# Side-chain replacements in a nanobody against ThiS

The nanobody covers a mixed surface on the thiamine biosynthesis protein ThiS from Acinetobacter: largely nonpolar strands bearing a tyrosine and a glutamate, a neighbouring loop, the edge of a helix and the C-terminal tail. All structures and binding changes described here are computed predictions rather than observations.

Target sequence: MSEINIQIEAYGGVTRFLPAETIHLKVENPIQVEQVLNQLIKKHPQAEQAVSLCACAIGENIISRQNTIDLDCTLVLLSPVAGG

Starting nanobody: EVQLVESGGGVVQPGGSLRLSCAASGFAVSEANVYWYRQAAGIERELIASIISRGRKLYVDSVKGRFTISRDNSENTMYLQMNSLRAEDTGLYYCAAIVEDPGGEYHIYWGQGTLVTVSS

Here is the predicted structure of the unmutated complex.
């Protein structure tokens, strides 16, 4: 039963729907980015629409929601993601 | 009013370089999150590079090490330096910015796009 801590950093319009203080999620290891976001939405349901539109990054890399996380990190949410 | 105007696209050989420019008006690029997207034919627009808070630069893995996003605050312009270009880099390149208005609302603004073609 391995757990990791994911810190959430948010930029742009999504910040209106999240608390101002730093968000930490304890999640299973390994976990897909998408599942981390599902847990974030569960804690902050008002953010669901905004989070669903965000691009994601870890470190210097923009990543897909299907990427797997297997160590403590900061997950960056970049809003908005425009479809075009 | 906010405007973004891209330039610098063109036709280039594989392995070549291009520098894209995005001139901004109506806001300071130093105070905004700024982005480059690209769109290949038949594919959704993809975020490839960003500058966010405190000048932190982010890249999608496929361009990391080859592309560099930057900005020149005195010219109020952001750039995408593209090196070691490949055929799969062909597409329309868009700059975008997220700007916070005085009421605290975030707005996204897009340029019109500049075409990059990498072909032998």
């Amino acid at each position: 039963m391995s757990e990791i801590n994911i810190q959430i950093e948010a930029y742009g319009g999504v910040t209106r729907f999240l608390p101002a203080e730093t968000i930490h999620l304890k999640v299973e290891n390994p976990i897909q980015v998408e599942q981390v976001l599902n847990q974030l939405i569960k804690k902050h349901p008002q953010a669901e629409q905004a989070v669903s539109l965000c691009a994601c990054a870890i470190g210097e890399n923009i990543i897909s929601r299907q990427n797997t996380i297997d160590l403590d990190c900061t997950l960056v949410l970049l809003s908005p993601v425009a479809g075009g | 009013e906010v405007q973004l105007v891209e330039s610098g696209g063109g036709v280039v050989q594989p392995g070549g370089s291009l520098r894209l420019s995005c001139a901004a008006s109506g806001f300071a690029v130093s105070e905004a999150n700024v982005y480059w997207y690209r769109q290949a034919a038949g594919i959704e627009r993809e975020l490839i590079a960003s500058i966010i808070s405190r000048g932190r630069k982010l890249y999608v893995d496929s361009v990391k090490g080859r592309f560099t996003i930057s900005r020149d605050n005195s010219e109020n312009t952001m750039y995408l330096q593209m090196n070691s270009l490949r055929a799969e880099d062909t597409g329309l390149y868009y700059c975008a910015a997220i700007v916070e208005d005085p009421g605290g609302e975030y707005h996204i603004y897009w340029g019109q796009g500049t075409l990059v073609t990498v072909s032998s």

Each mutant is made from the template, meaning the best design so far. Residues belong to the nanobody unless marked as the target's.

## S53I + Y59F

In CDR2, S53 rests against target Y11, and Y59 forms backbone-to-backbone hydrogen bonds with target E60 and I62. Would S53I + Y59F count as an affinity-maturing change?

No, predicted affinity stays flat, and the template stands. I53 makes no lasting contact, while F59 keeps the backbone bonds, which do not need the tyrosine hydroxyl.

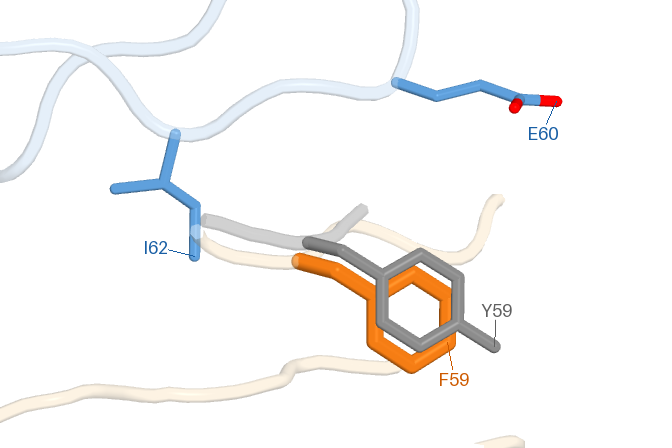
Y59F beside target E60 and I62, with the old side chain gray, the new one orange and target residues blue. Dashes in these pictures mark polar contacts in a single prediction; a bond that most other predictions lack is treated as absent in the text.

## S53V + K57R

S53 lies on target Y11, while K57, also in CDR2, only grazes target E60. Would the S53V + K57R mutant bind less well than the template?

No, it is predicted to bind about as well, and it is not adopted. Valine still meets target Y11 and arginine still grazes target E60, so little changes.

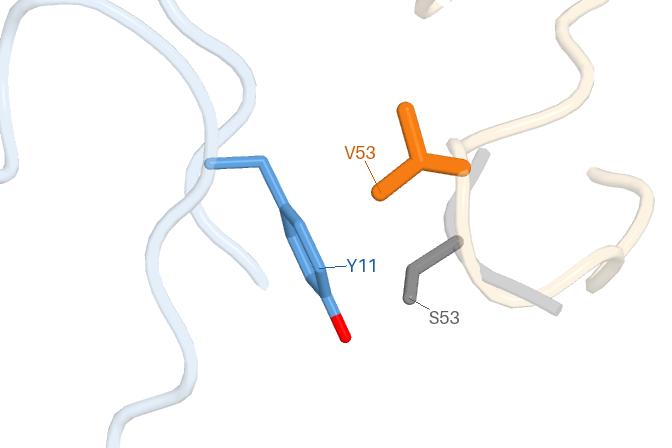
S53V beside target Y11.

## S53Y + E105W

Large aromatics replace S53, next to target Y11, and CDR3 residue E105, which brushes target R16. Should S53Y + E105W go into an affinity-maturation round?

No, the pair seems to undermine modelled binding. Neither new side chain can be placed reliably, so the contacts cannot explain the loss.

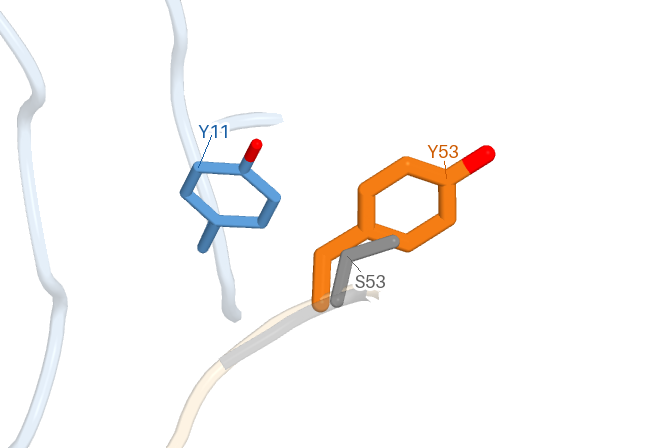
S53Y beside target Y11.

## I108H

I108, in CDR3, leans on P80 in the target's tail. What does I108H do to binding?

It greatly enhances predicted binding, and this mutant becomes the template. H108 lies against target V81 and A82 and hydrogen-bonds to the latter's backbone. Y35, Y37 and A96 all gain contact with target V81, though I98 leaves target P80 and W110 stops packing against target A82. A compact polar ring can engage backbone as isoleucine cannot, which probably helps seat the tail.

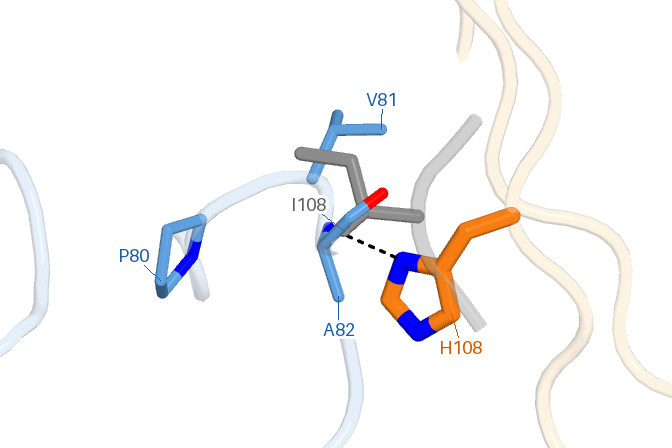
I108H with target P80, V81 and A82.

## K57Y + L58Y

K57 skims target E60, and its CDR2 neighbour L58 sits among target A57, E60, I62 and L78. Would K57Y + L58Y mature affinity?

No, it erodes predicted affinity. Y57 remains peripheral, Y58 keeps leucine's partners and adds target V76, and R56 gains a hydrogen bond to target Y11. The added contacts do not explain the decline, and neither replacement can be blamed alone.

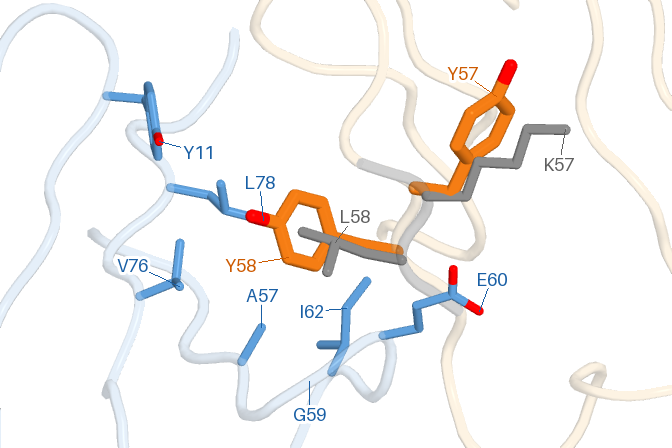
K57Y + L58Y with target A57, E60, I62, V76 and L78.

## Y35A + E105D

In this template, CDR1 residue Y35 touches target V81, and E105 forms a salt bridge with target R16. Would Y35A + E105D bind less well?

Yes, far less well, by prediction. D105 preserves the salt bridge, whereas A35 has no stable hold on the target. Losing the ring beside target V81 is the likelier cause, though the replacements are not tested separately.

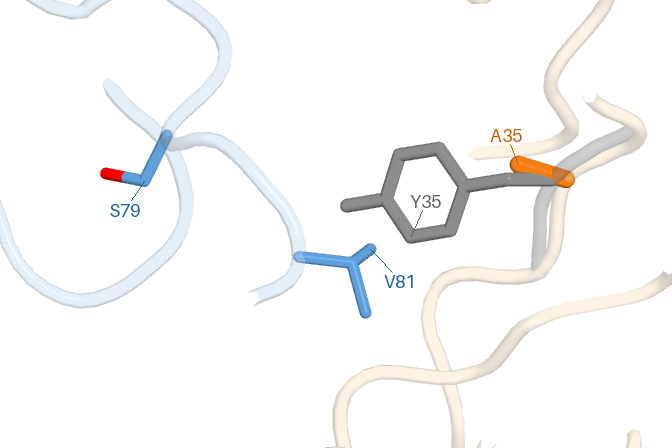
Y35A with target S79 and V81.

## S53P + G55D

S53 now only brushes target Y11, and G55, also in CDR2, has no consistent partner. Does S53P + G55D belong in a maturation round?

Yes, it is predicted to boost binding, and both replacements enter the template. P53 settles against target Y11, R56 gains a hydrogen bond to that tyrosine, and D55 makes no lasting contact. Valine at 53 also touched the ring without benefit, so a stiffer loop may matter more than the contact. Either adding proline or removing glycine could provide that.

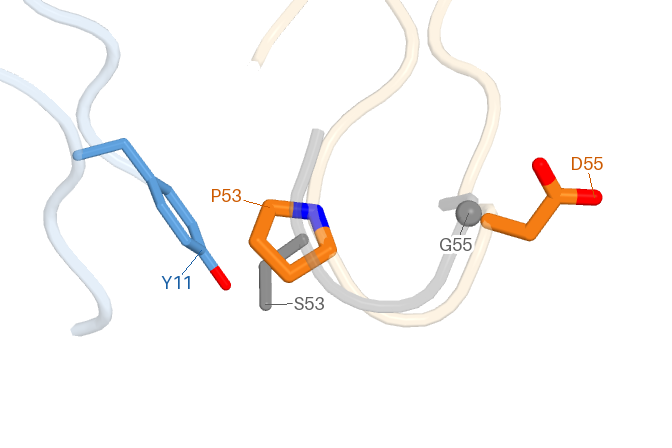
S53P + G55D near target Y11.

## R56K + A97P

R56, in CDR2, forms a salt bridge with target E9 and a hydrogen bond with target Y11. A97, in CDR3, just reaches target V81. How does R56K + A97P affect binding?

It severely impairs computed binding. K56 loses both bonds and merely skims target G59 and V76. P97 has no stable contact, and Y37 loses a hydrogen bond to the backbone of target V81. Proline, lacking a backbone NH, may distort the base of CDR3, but this pair cannot separate that from the losses at 56.

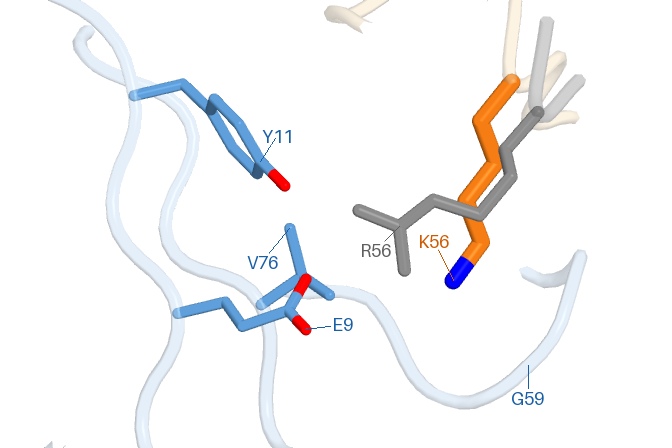
R56K with target E9, Y11, G59 and V76.

## I98R

I98, in CDR3, now rests on target V81. Is I98R an affinity-maturing replacement?

No, it sharply erodes predicted affinity. Arginine lies against target G12 instead, and the hydrogen bonds from R56 to target Y11 and from Y106 to target T15 disappear. A long, charged side chain is probably a poor substitute in the nonpolar lining around the target's valine.

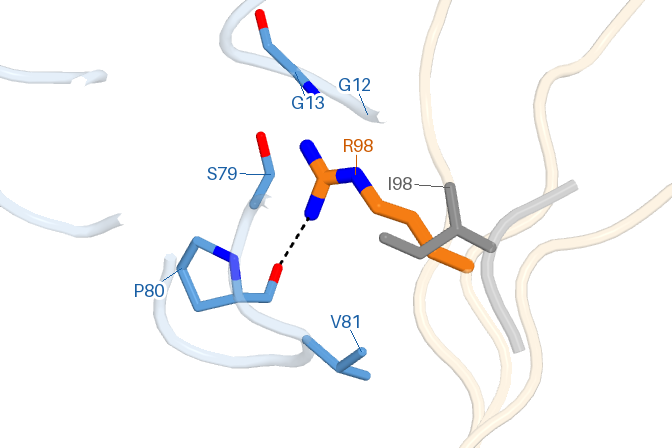
I98R with target G12, G13, S79, P80 and V81.

## R56S

Serine replaces R56, which bonds to target E9 and Y11. Would the R56S mutant bind less well than the template?

No, it is expected to bind about as well, and the template keeps arginine. S56 has no regular partner, Y37 loses its bond to target V81, and K64 its salt bridge to target E60, while I98 gains target S79. Arginine's bonds appear dispensable, which shifts suspicion toward A97P in the R56K + A97P mutant.

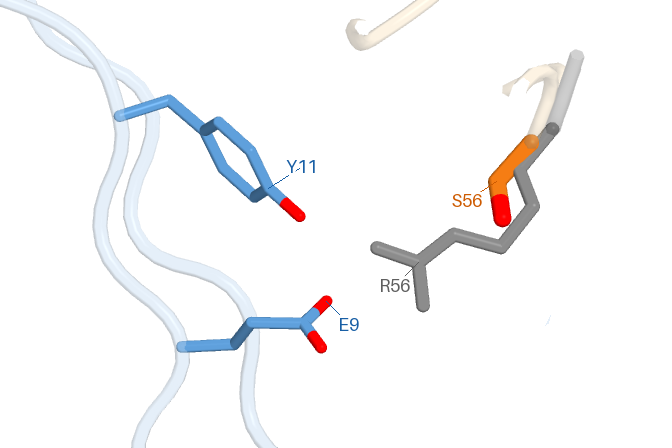
R56S with target E9 and Y11.

## H108W

H108 touches target V81 and A82 and bonds to the latter's backbone. Should H108W go forward for maturation?

No, it seems to undermine predicted binding. Tryptophan touches the same residues but bonds to the backbone of target P80. Y37 and W110 lose hydrogen bonds to the backbone of target V81 and G83, respectively, suggesting that the larger ring displaces the tail.

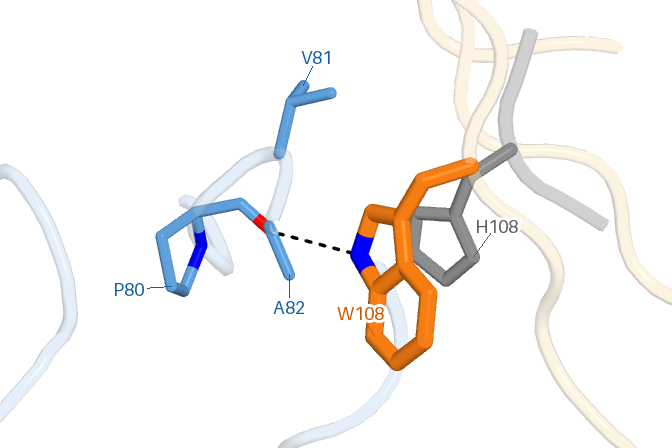
H108W with target P80, V81 and A82.

## I52L

I52, in CDR2, sits against target Y11. What does I52L do to binding?

It leaves modelled binding essentially unchanged, so isoleucine stays. Leucine meets target Y11 and L78, amid gains and losses elsewhere. This nonpolar patch apparently accepts either isomer.

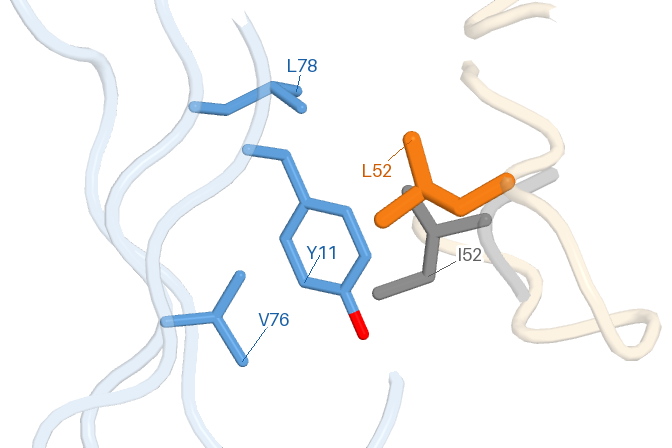
I52L with target Y11, V76 and L78.

## N33I

N33, in CDR1, makes only glancing contact with target Y11. Would N33I be considered affinity-maturing?

Yes, it matures predicted affinity and joins the template. I33 packs against target Y11, whose ring probably suits a hydrocarbon better than an amide. Y35 gains contact with target L78 and a hydrogen bond to the backbone of target S79, and R45 bonds to the backbone of target G84. These gains seem to outweigh L58 leaving target L78 and K64 losing its salt bridge.

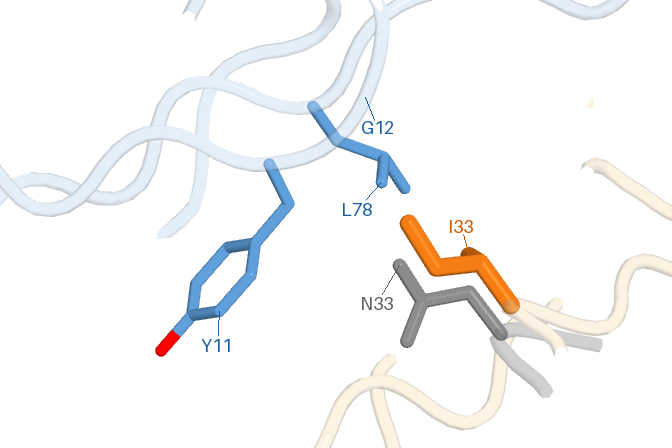
N33I with target Y11, G12 and L78.

## L58R

L58 covers target A57, E60 and I62. Would the L58R mutant bind less well than the template?

Yes, its predicted binding is far weaker. Arginine keeps those partners, adds target V76 and bonds to the backbone of target G59. However, I52 leaves target L78, P53 leaves target Y11, and Y37 loses its bond to target V81. Fitting a longer, charged group onto this mostly nonpolar patch may unsettle the wider interface.

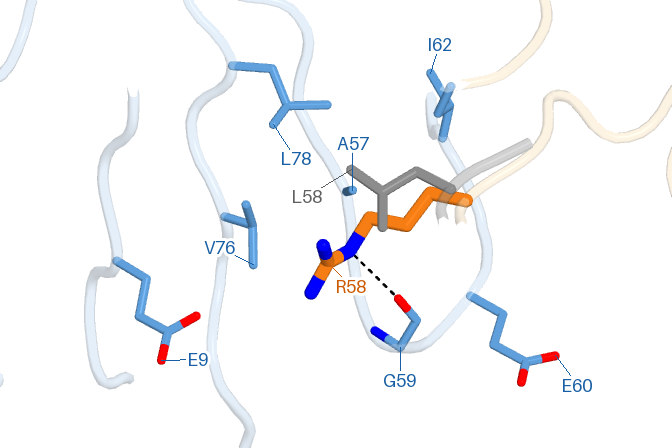
L58R with target A57, G59, E60, I62 and V76.

## Y106F

Y106, in CDR3, lies across target G12, G13 and R16 and hydrogen-bonds to target T15. Should Y106F go into a maturation round?

It is optional, since computed binding seems unaffected, and the template retains tyrosine. Phenylalanine keeps the packing without the hydrogen bond, so the hydroxyl appears to add little.

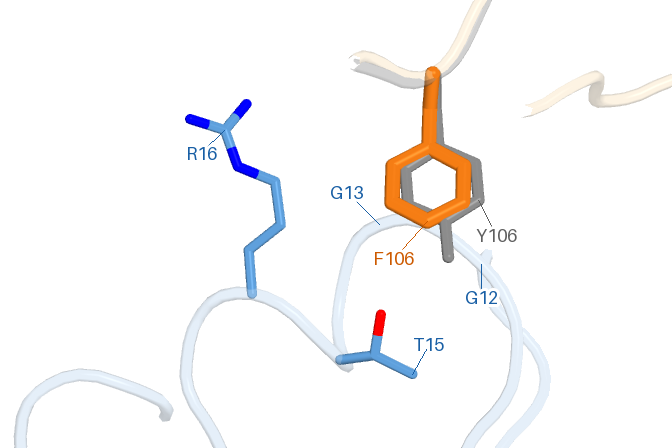
Y106F with target G12, G13, T15 and R16.

## Y35Q

Y35 now contacts target L78 and V81 and bonds to the backbone of target S79. What effect does Y35Q have on binding?

It impairs predicted binding. Glutamine only grazes target L78, Y37 and R45 lose their hydrogen bonds to the tail, and A96 parts from target V81. Together with the Y35A + E105D result, this suggests that the ring supports the tail's seating.

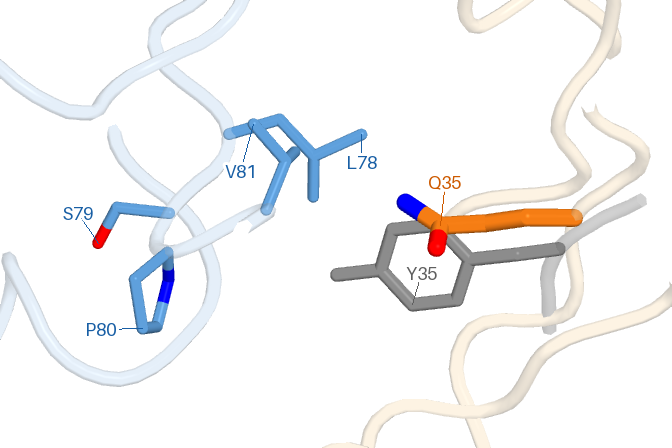
Y35Q with target L78, S79, P80 and V81.

## What ThiS wants from a binder

The best design of the series carries N33I + S53P + G55D + I108H. It is predicted to bind far better than the start, with a confidently modelled interface.

Its sequence: EVQLVESGGGVVQPGGSLRLSCAASGFAVSEAIVYWYRQAAGIERELIASIIPRDRKLYVDSVKGRFTISRDNSENTMYLQMNSLRAEDTGLYYCAAIVEDPGGEYHHYWGQGTLVTVSS

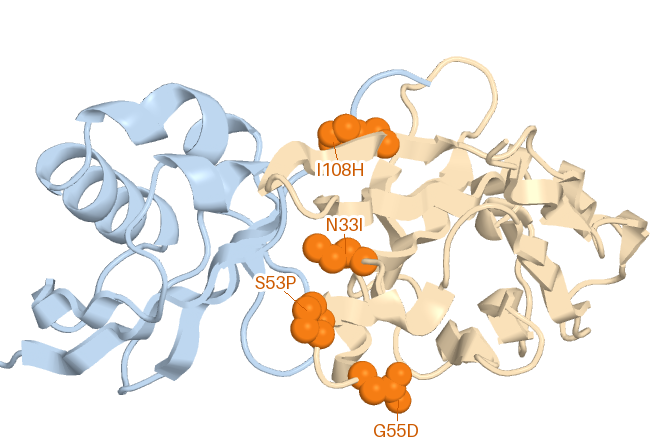
The whole final complex, with the target pale blue, the nanobody pale orange and side chains that differ from the start as orange spheres.

Above all, the predictions favor a close fit around the target's tail. Y35, Y37, A96, I98, H108 and W110 surround target V81, while Y35, Y37, R45, H108 and W110 hydrogen-bond to the tail's backbone. The preferred side chains are tyrosine at 35, a nonpolar one at 98 and a compact hydrogen-bonding ring at 108.

On the target's strands, they favor moderate-sized nonpolar residues: isoleucine at 33, isoleucine or leucine at 52, and leucine at 58, beside the backbone pairing of residue 59. P53 and D55 are supported only as a pair. The salt bridge at 56 and the hydroxyl at 106 appear optional.

The predictions argue against arginine at 58 or 98, tryptophan at 108 and removing the ring at 35. Proline at 97 and bulky aromatics at 53, 57, 58 or 105 are suspect, though tested only in pairs. An extra contact is no guarantee of better predicted binding, especially when it costs the hold on the tail.